Researcher: How does a binder cover a greasy patch while satisfying the charges around it? This site on an SMI1/KNR4 family protein from Bacillota sets leucines and a tryptophan among acidic and basic side chains.

The target: MNYGIEINGFNYPKAYLKAIELNLVDFDNWYFIEADQATRRYQSLSDRFPTRKLVPFARRDDNDDIACFEIGKGKVVQIIHDFTTEGYEQRGQFMDLWAWMQYALDELIDDERLISEE

The starting minibinder: MRRRFERVMRELKIRILEALKEAARNKDEELFDIVLEAHENWSLMYNLVLSRFGDSDEIDEEEAKAIMEELLDKTKNEKVRRAIREAIRELFG

Predicted complex (target, then binder):
Amino acid sequence: MNYGIEINGFNYPKAYLKAIELNLVDFDNWYFIEADQATRRYQSLSDRFPTRKLVPFARRDDNDDIACFEIGKGKVVQIIHDFTTEGYEQRGQFMDLWAWMQYALDELIDDERLISEE
Amino acid sequence: MRRRFERVMRELKIRILEALKEAARNKDEELFDIVLEAHENWSLMYNLVLSRFGDSDEIDEEEAKAIMEELLDKTKNEKVRRAIREAIRELFG
Repeated sequence: MNYGIEINGFNYPKAYLKAIELNLVDFDNWYFIEADQATRRYQSLSDRFPTRKLVPFARRDDNDDIACFEIGKGKVVQIIHDFTTEGYEQRGQFMDLWAWMQYALDELIDDERLISEE
Repeated sequence: MRRRFERVMRELKIRILEALKEAARNKDEELFDIVLEAHENWSLMYNLVLSRFGDSDEIDEEEAKAIMEELLDKTKNEKVRRAIREAIRELFG
């Protein structure tokens, strides 16, 4: 499988599984993380933020932000700024993947409109 | 004609993306799937027509129209279908 990783005690939200099924993994500024990289980043995030169990699923192309699910936090999407001091990593959150997708699509639409105006 | 085609197709892409965002906002998985398929078909048809331009600013308009009508035929969402018809009309009369 190119996406998703096996983590004991964690089940991906249905919305994530649907996105993978539809191959909706590229939002220009945001890209879903393939299984190999997700495995490495899961471990790295666990090491850096040991009081959290962050399951990374997407990365932002132009900075160090990562979108994660968090074990024990339901469907919420956490926006984590990687490579920072523990306690300063939280950049934002969304109620669920649908809310995060609206945000990602908004950015894509804005970019397309700017190009259209040129 | 290449620049006009690119502009019209970008405007169409924006309308499809807005429909996709609305489906996401409503958590409407069935609509989301239908509109996402339209976006994928848009991408395939856009690239196909661009490849027929090559280095030229001109294209066989009958062939380009046929390619876009295939996009319309594959599209199930009525709002998006309307947008495609408008795009075809703008480009080819």

Modeller: Binder helix 1 lies along target Leu105, Leu108 and Ile109, flanked by salt bridges, while helix 2 covers target Leu22, Leu24 and Trp98. All structures and binding changes here are computed, not measured. Each round edits the parent, the best design so far.

Researcher: What does L31A/W42Y do?

Modeller: Computed binding stays about level, so the parent stands. Both helix 2 side chains shrink, but neither position has a steady partner on the target.

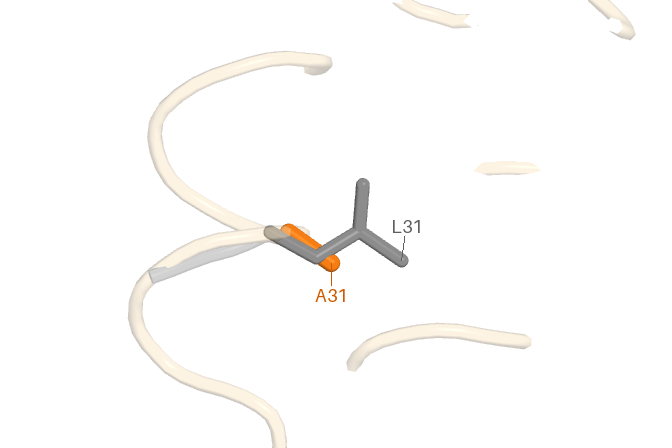
L31A, with no target residue near enough to draw; close-ups show old side chains gray, new ones orange and target residues blue. The close-ups each come from a single predicted structure, whose polar contacts are dashed; the description keeps to bonds found in a majority of the models.

Researcher: And D33T?

Modeller: Computed binding goes up, and this becomes the parent. On helix 2, Thr33 rests against target Leu22 as Asp33 did. Losing a charge and gaining a methyl group probably suits that nonpolar neighbour.

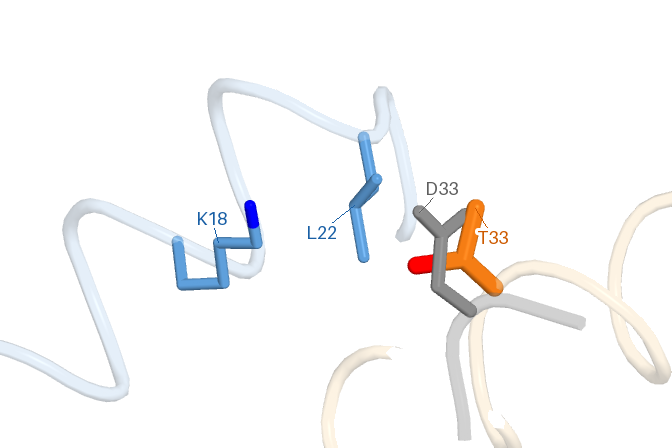
D33T beside target Lys18 and Leu22.

Researcher: What about I14R/K21N/T33M?

Modeller: It is predicted to bind much more weakly and is dropped. In the parent, Ile14 lies against target Glu112 and Arg113, and Lys21 crosses target Leu105 to pair with Asp106. Arginine might repel target Arg113, and asparagine cannot form a salt bridge, but the variant has no reliable placement and the three edits cannot be separated.

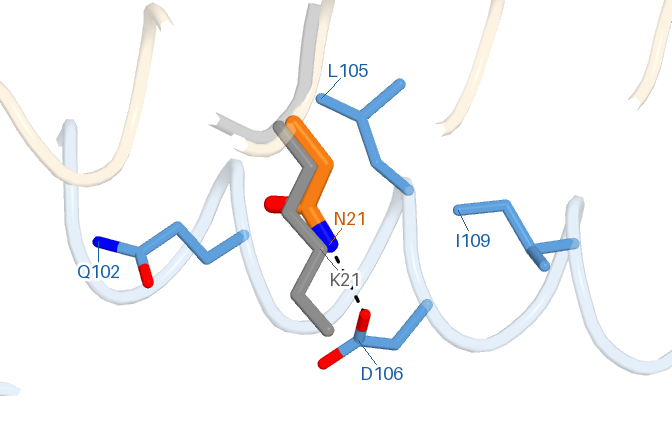
K21N with target Gln102, Leu105, Asp106 and Ile109.

Researcher: How does R10W/E29D/T33E fare?

Modeller: Computed binding falls steeply, so the parent stays. Trp10 trades Arg10's salt bridge with target Glu112 for a hydrogen bond to its backbone. The shorter Asp29 keeps target Trp98 but loses Lys18. Glu33 pairs with that lysine, yet returns a charge beside target Leu22. Any of these could contribute.

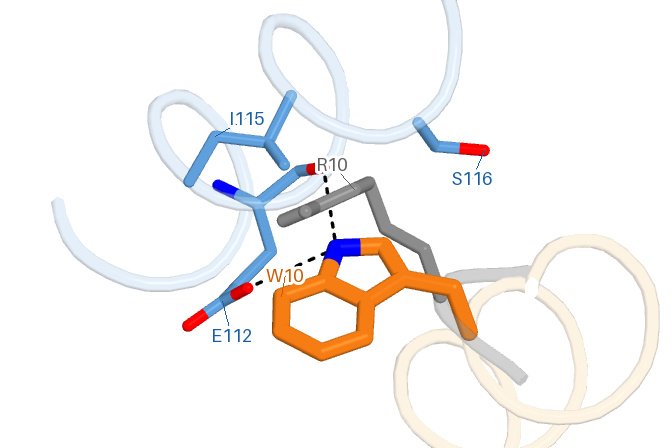
R10W with target Glu112, Ile115 and Ser116.

Researcher: What happens with E29Q?

Modeller: Computed binding goes down, and Glu29 is retained. Gln29 still touches target Lys18 and Trp98, so the likely loss is the acid's attraction to nearby positive charge, even without a salt bridge.

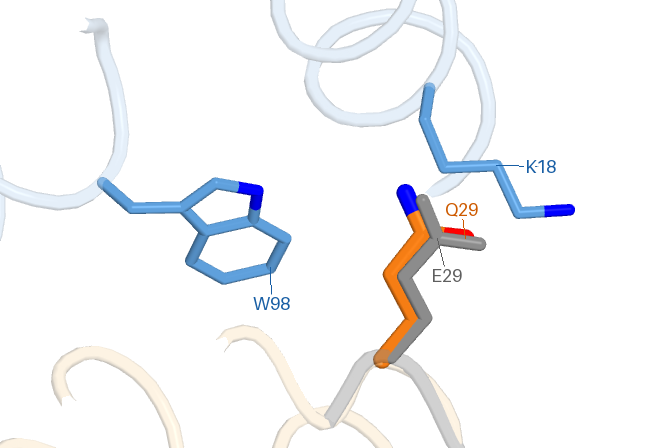
E29Q beside target Lys18 and Trp98.

Researcher: And A24R?

Modeller: The prediction is far weaker binding, so Ala24 stays. Its methyl group, late in helix 1, sits against target Trp98. With arginine, the model finds no convincing fit, suggesting too little room for a long, charged side chain.

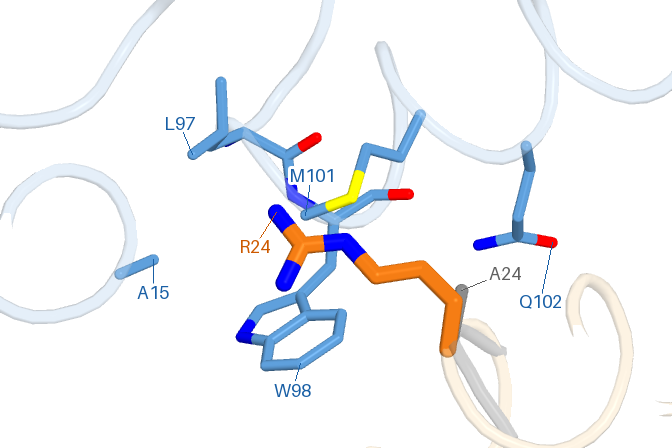
A24R laid onto the parent's pose, with target Trp98, Met101 and Gln102.

Researcher: What does K13H change?

Modeller: Computed binding hardly moves, and the edit is left behind. His13 replaces Lys13's salt bridge to target Glu112 with a hydrogen bond. That may suffice because binder Arg10 also pairs with this glutamate.

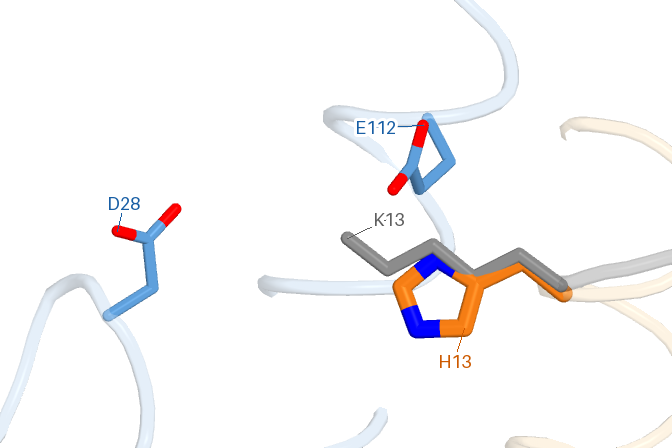
K13H with target Asp28 and Glu112.

Researcher: How about K21V/A24N?

Modeller: This variant is predicted to bind far more weakly and is discarded. Val21 keeps target Leu105 but loses Gln102 and the Asp106 salt bridge. Asn24 hydrogen-bonds to target Gln102 and the Trp98 backbone, while binder Arg25 and Glu29 lose their respective contacts with those residues. The new bonds apparently cannot offset the losses.

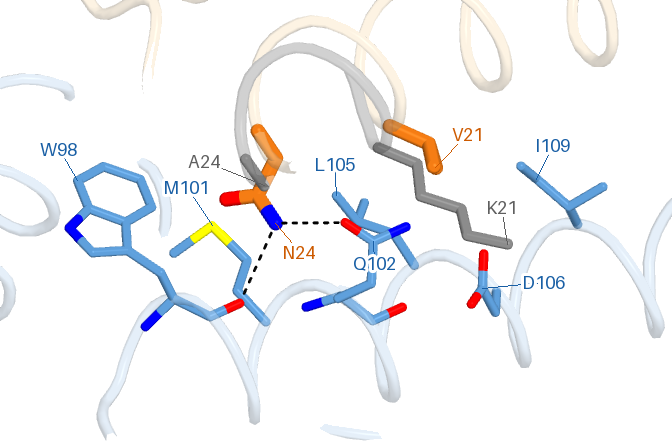
K21V/A24N with target Trp98, Gln102, Leu105 and Asp106.

Researcher: And I14E/A24V/T33F?

Modeller: Computed binding drops sharply, leaving the parent in place. No dependable bound structure emerges, so explanations are tentative: Glu14 would put an acid by target Glu112, branched Val24 might crowd target Trp98, and Phe33 adds bulk near target Leu22.

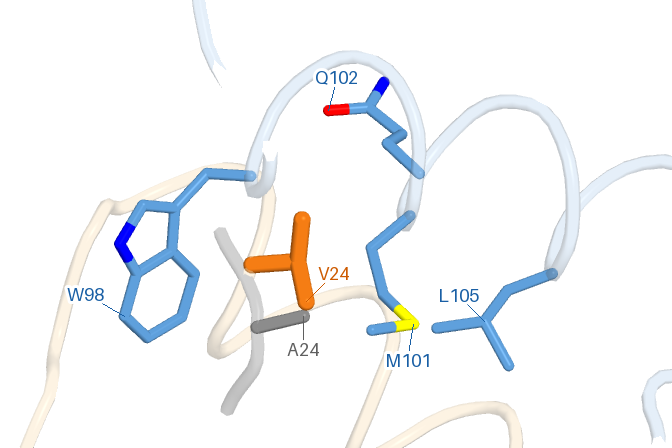
A24V with target Trp98, Met101, Gln102 and Leu105.

Researcher: What comes of I14Q/A24N?

Modeller: Much weaker binding is predicted, and neither edit is kept. The binder's placement becomes uncertain. Both edits make nonpolar helix 1 contacts polar, plausibly disturbing the fit against target Glu112 and Arg113 at one end and Trp98 at the other.

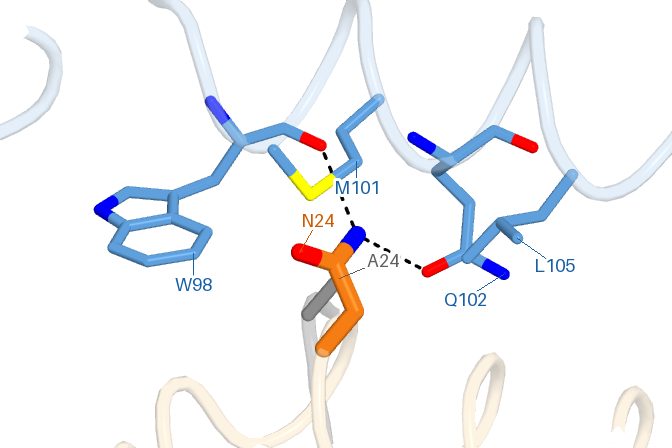
A24N with target Trp98, Met101, Gln102 and Leu105.

Researcher: What about Y46K?

Modeller: Computed binding is essentially unchanged, as is the parent. Neither the ring nor the lysine at this helix 2 position engages the target steadily.

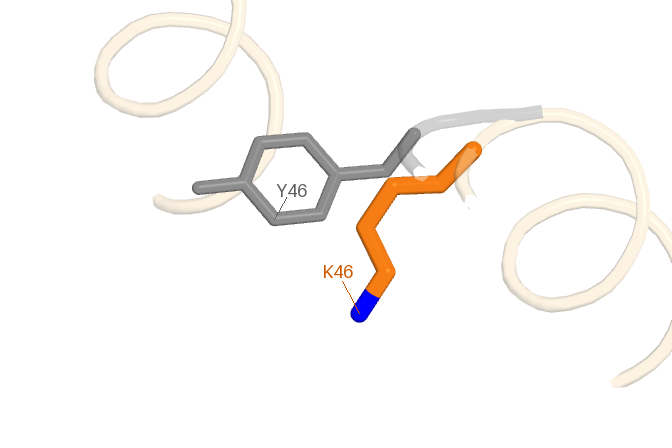
Y46K, with no target residue close enough to show.

Researcher: And K27G/T33Y/A83I?

Modeller: Computed binding goes far down, and the set is rejected. Glycine removes the loop side chain that pairs with target Asp96 and leans on Trp98. Tyr33 adds bulk near target Leu22, while position 83, on helix 4, is outside the parent's interface. Without a trustworthy structure, the cause stays open.

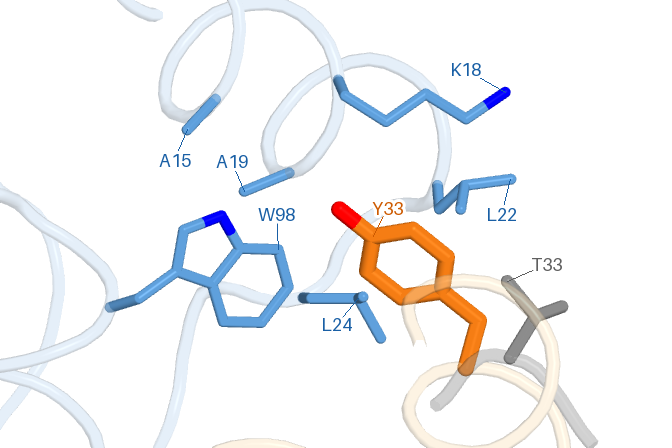
T33Y with target Ala15, Lys18, Ala19 and Leu22.

Researcher: What does K27F do?

Modeller: It is predicted to bind much more weakly, so Lys27 remains. Phe27 only grazes target Asp96 and loses Trp98. Lysine seems to serve both, offering its charge to the acid and its hydrocarbon stem to the ring.

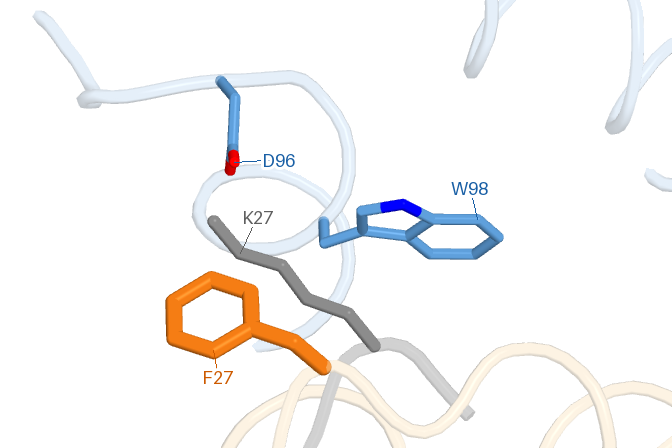
K27F beside target Asp96 and Trp98.

Researcher: How does N26R/M45A turn out?

Modeller: Tighter binding is predicted, making this the new parent. Neither position 26 on helix 1 nor 45 on helix 2 holds a steady target contact, before or after. Binder Glu18 even loses target Ile109, and binder Glu29 loses target Lys18. The contacts do not explain the gain.

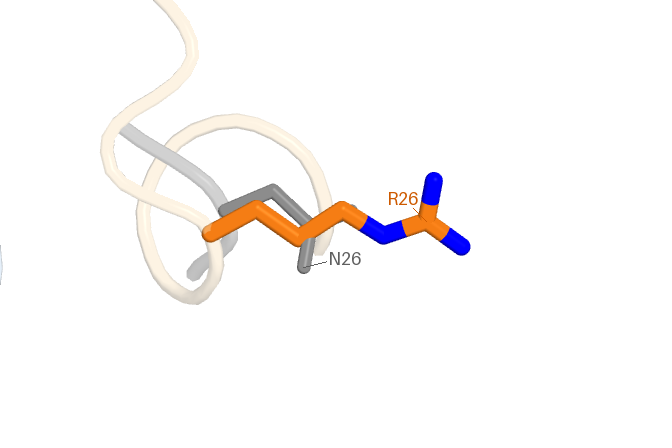
N26R, with no target residue within drawing range.

Researcher: And K27W?

Modeller: Computed binding goes down a long way, and the parent keeps Lys27. Trp27 preserves contact with target Trp98 but gives up the Asp96 salt bridge. Together with the phenylalanine result, this suggests the charge matters.

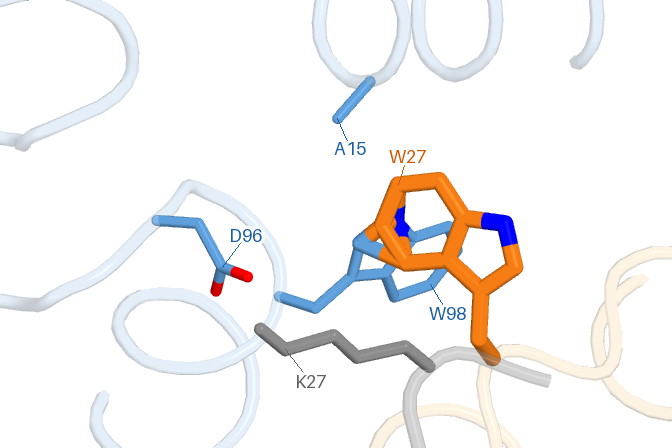
K27W with target Ala15, Asp96 and Trp98.

Researcher: What about T33F/N47D/R85E?

Modeller: Computed binding rises, and all three edits carry forward. Where Thr33 only brushes target Lys18 and Leu22, Phe33 lies against target Lys14, Ala15 and Lys18; lysine stems can make good surfaces for a ring. Helix 1 adds contacts with target Ile109 and Met101, though binder Phe32 loses target Leu24.

Phe33 is a plausible contributor, but it is not isolated: Asp47 and Glu85 lack steady target contacts yet make the binder more negative. The result also hints that the earlier I14E/A24V/T33F loss comes from its helix 1 edits.

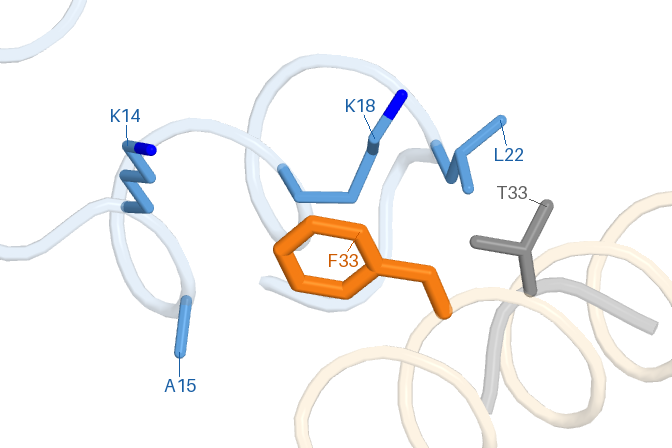
T33F with target Lys14, Ala15, Lys18 and Leu22.

Researcher: How does R25L compare?

Modeller: Predicted binding is much the same, so Arg25 stays. Leucine meets target Gln102 as arginine does, suggesting that this helix 1 contact needs no charge.

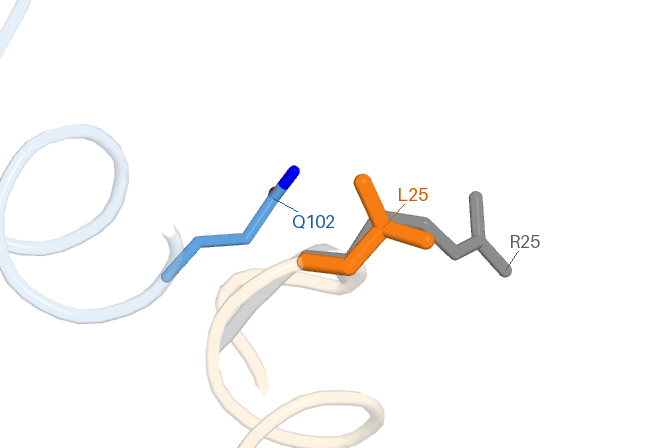
R25L beside target Gln102.

Researcher: And E40D?

Modeller: Computed binding holds roughly steady, and the edit is not adopted. The shorter acid on helix 2 still touches target Leu22 but loses a hydrogen bond to target Asn23, which apparently adds little.

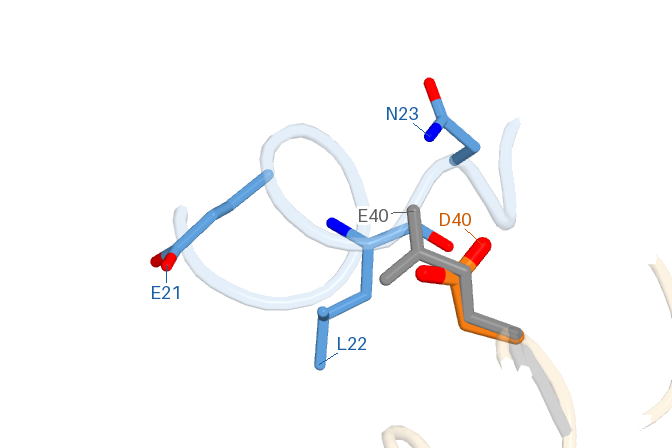
E40D with target Glu21, Leu22 and Asn23.

Researcher: Which design comes out best?

Modeller: The one carrying N26R/D33F/M45A/N47D/R85E. It is predicted to bind far more tightly than the start, with a confidently modelled interface.

Its sequence: MRRRFERVMRELKIRILEALKEAARRKDEELFFIVLEAHENWSLAYDLVLSRFGDSDEIDEEEAKAIMEELLDKTKNEKVRRAIEEAIRELFG

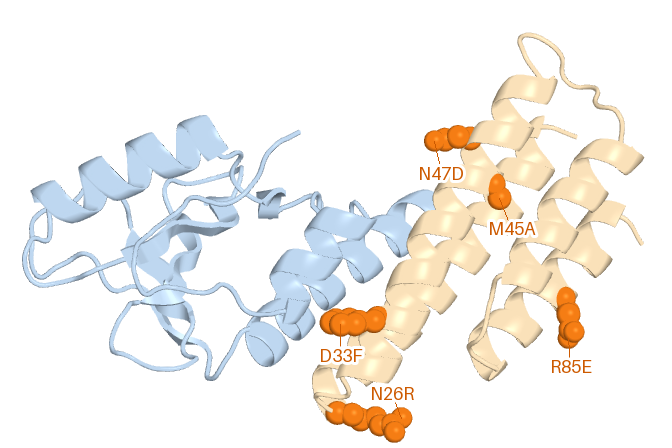
The final complex, target pale blue and binder pale orange, with side chains that differ from the start as orange spheres.

Researcher: So what does this target want from a binder?

Modeller: The predictions favor a nonpolar centre bordered by complementary charges. Binder Leu17, Leu20, Phe32 and Leu36 supply that centre, although no round varies them. Single edits most clearly support a small Ala24 against target Trp98, a positive Lys27 by target Asp96, and an acidic Glu29 near the target's lysines. Combined edits suggest, less firmly, keeping Ile14 nonpolar and preserving the salt bridges from Arg10 to target Glu112 and from Lys21 to target Asp106.

At binder position 33, threonine beats aspartate, and phenylalanine features in the best design. Positions 13, 25 and 40 tolerate the replacements tried. The predictions argue against enlarging Ala24, putting an aromatic ring in place of Lys27, or neutralizing Glu29.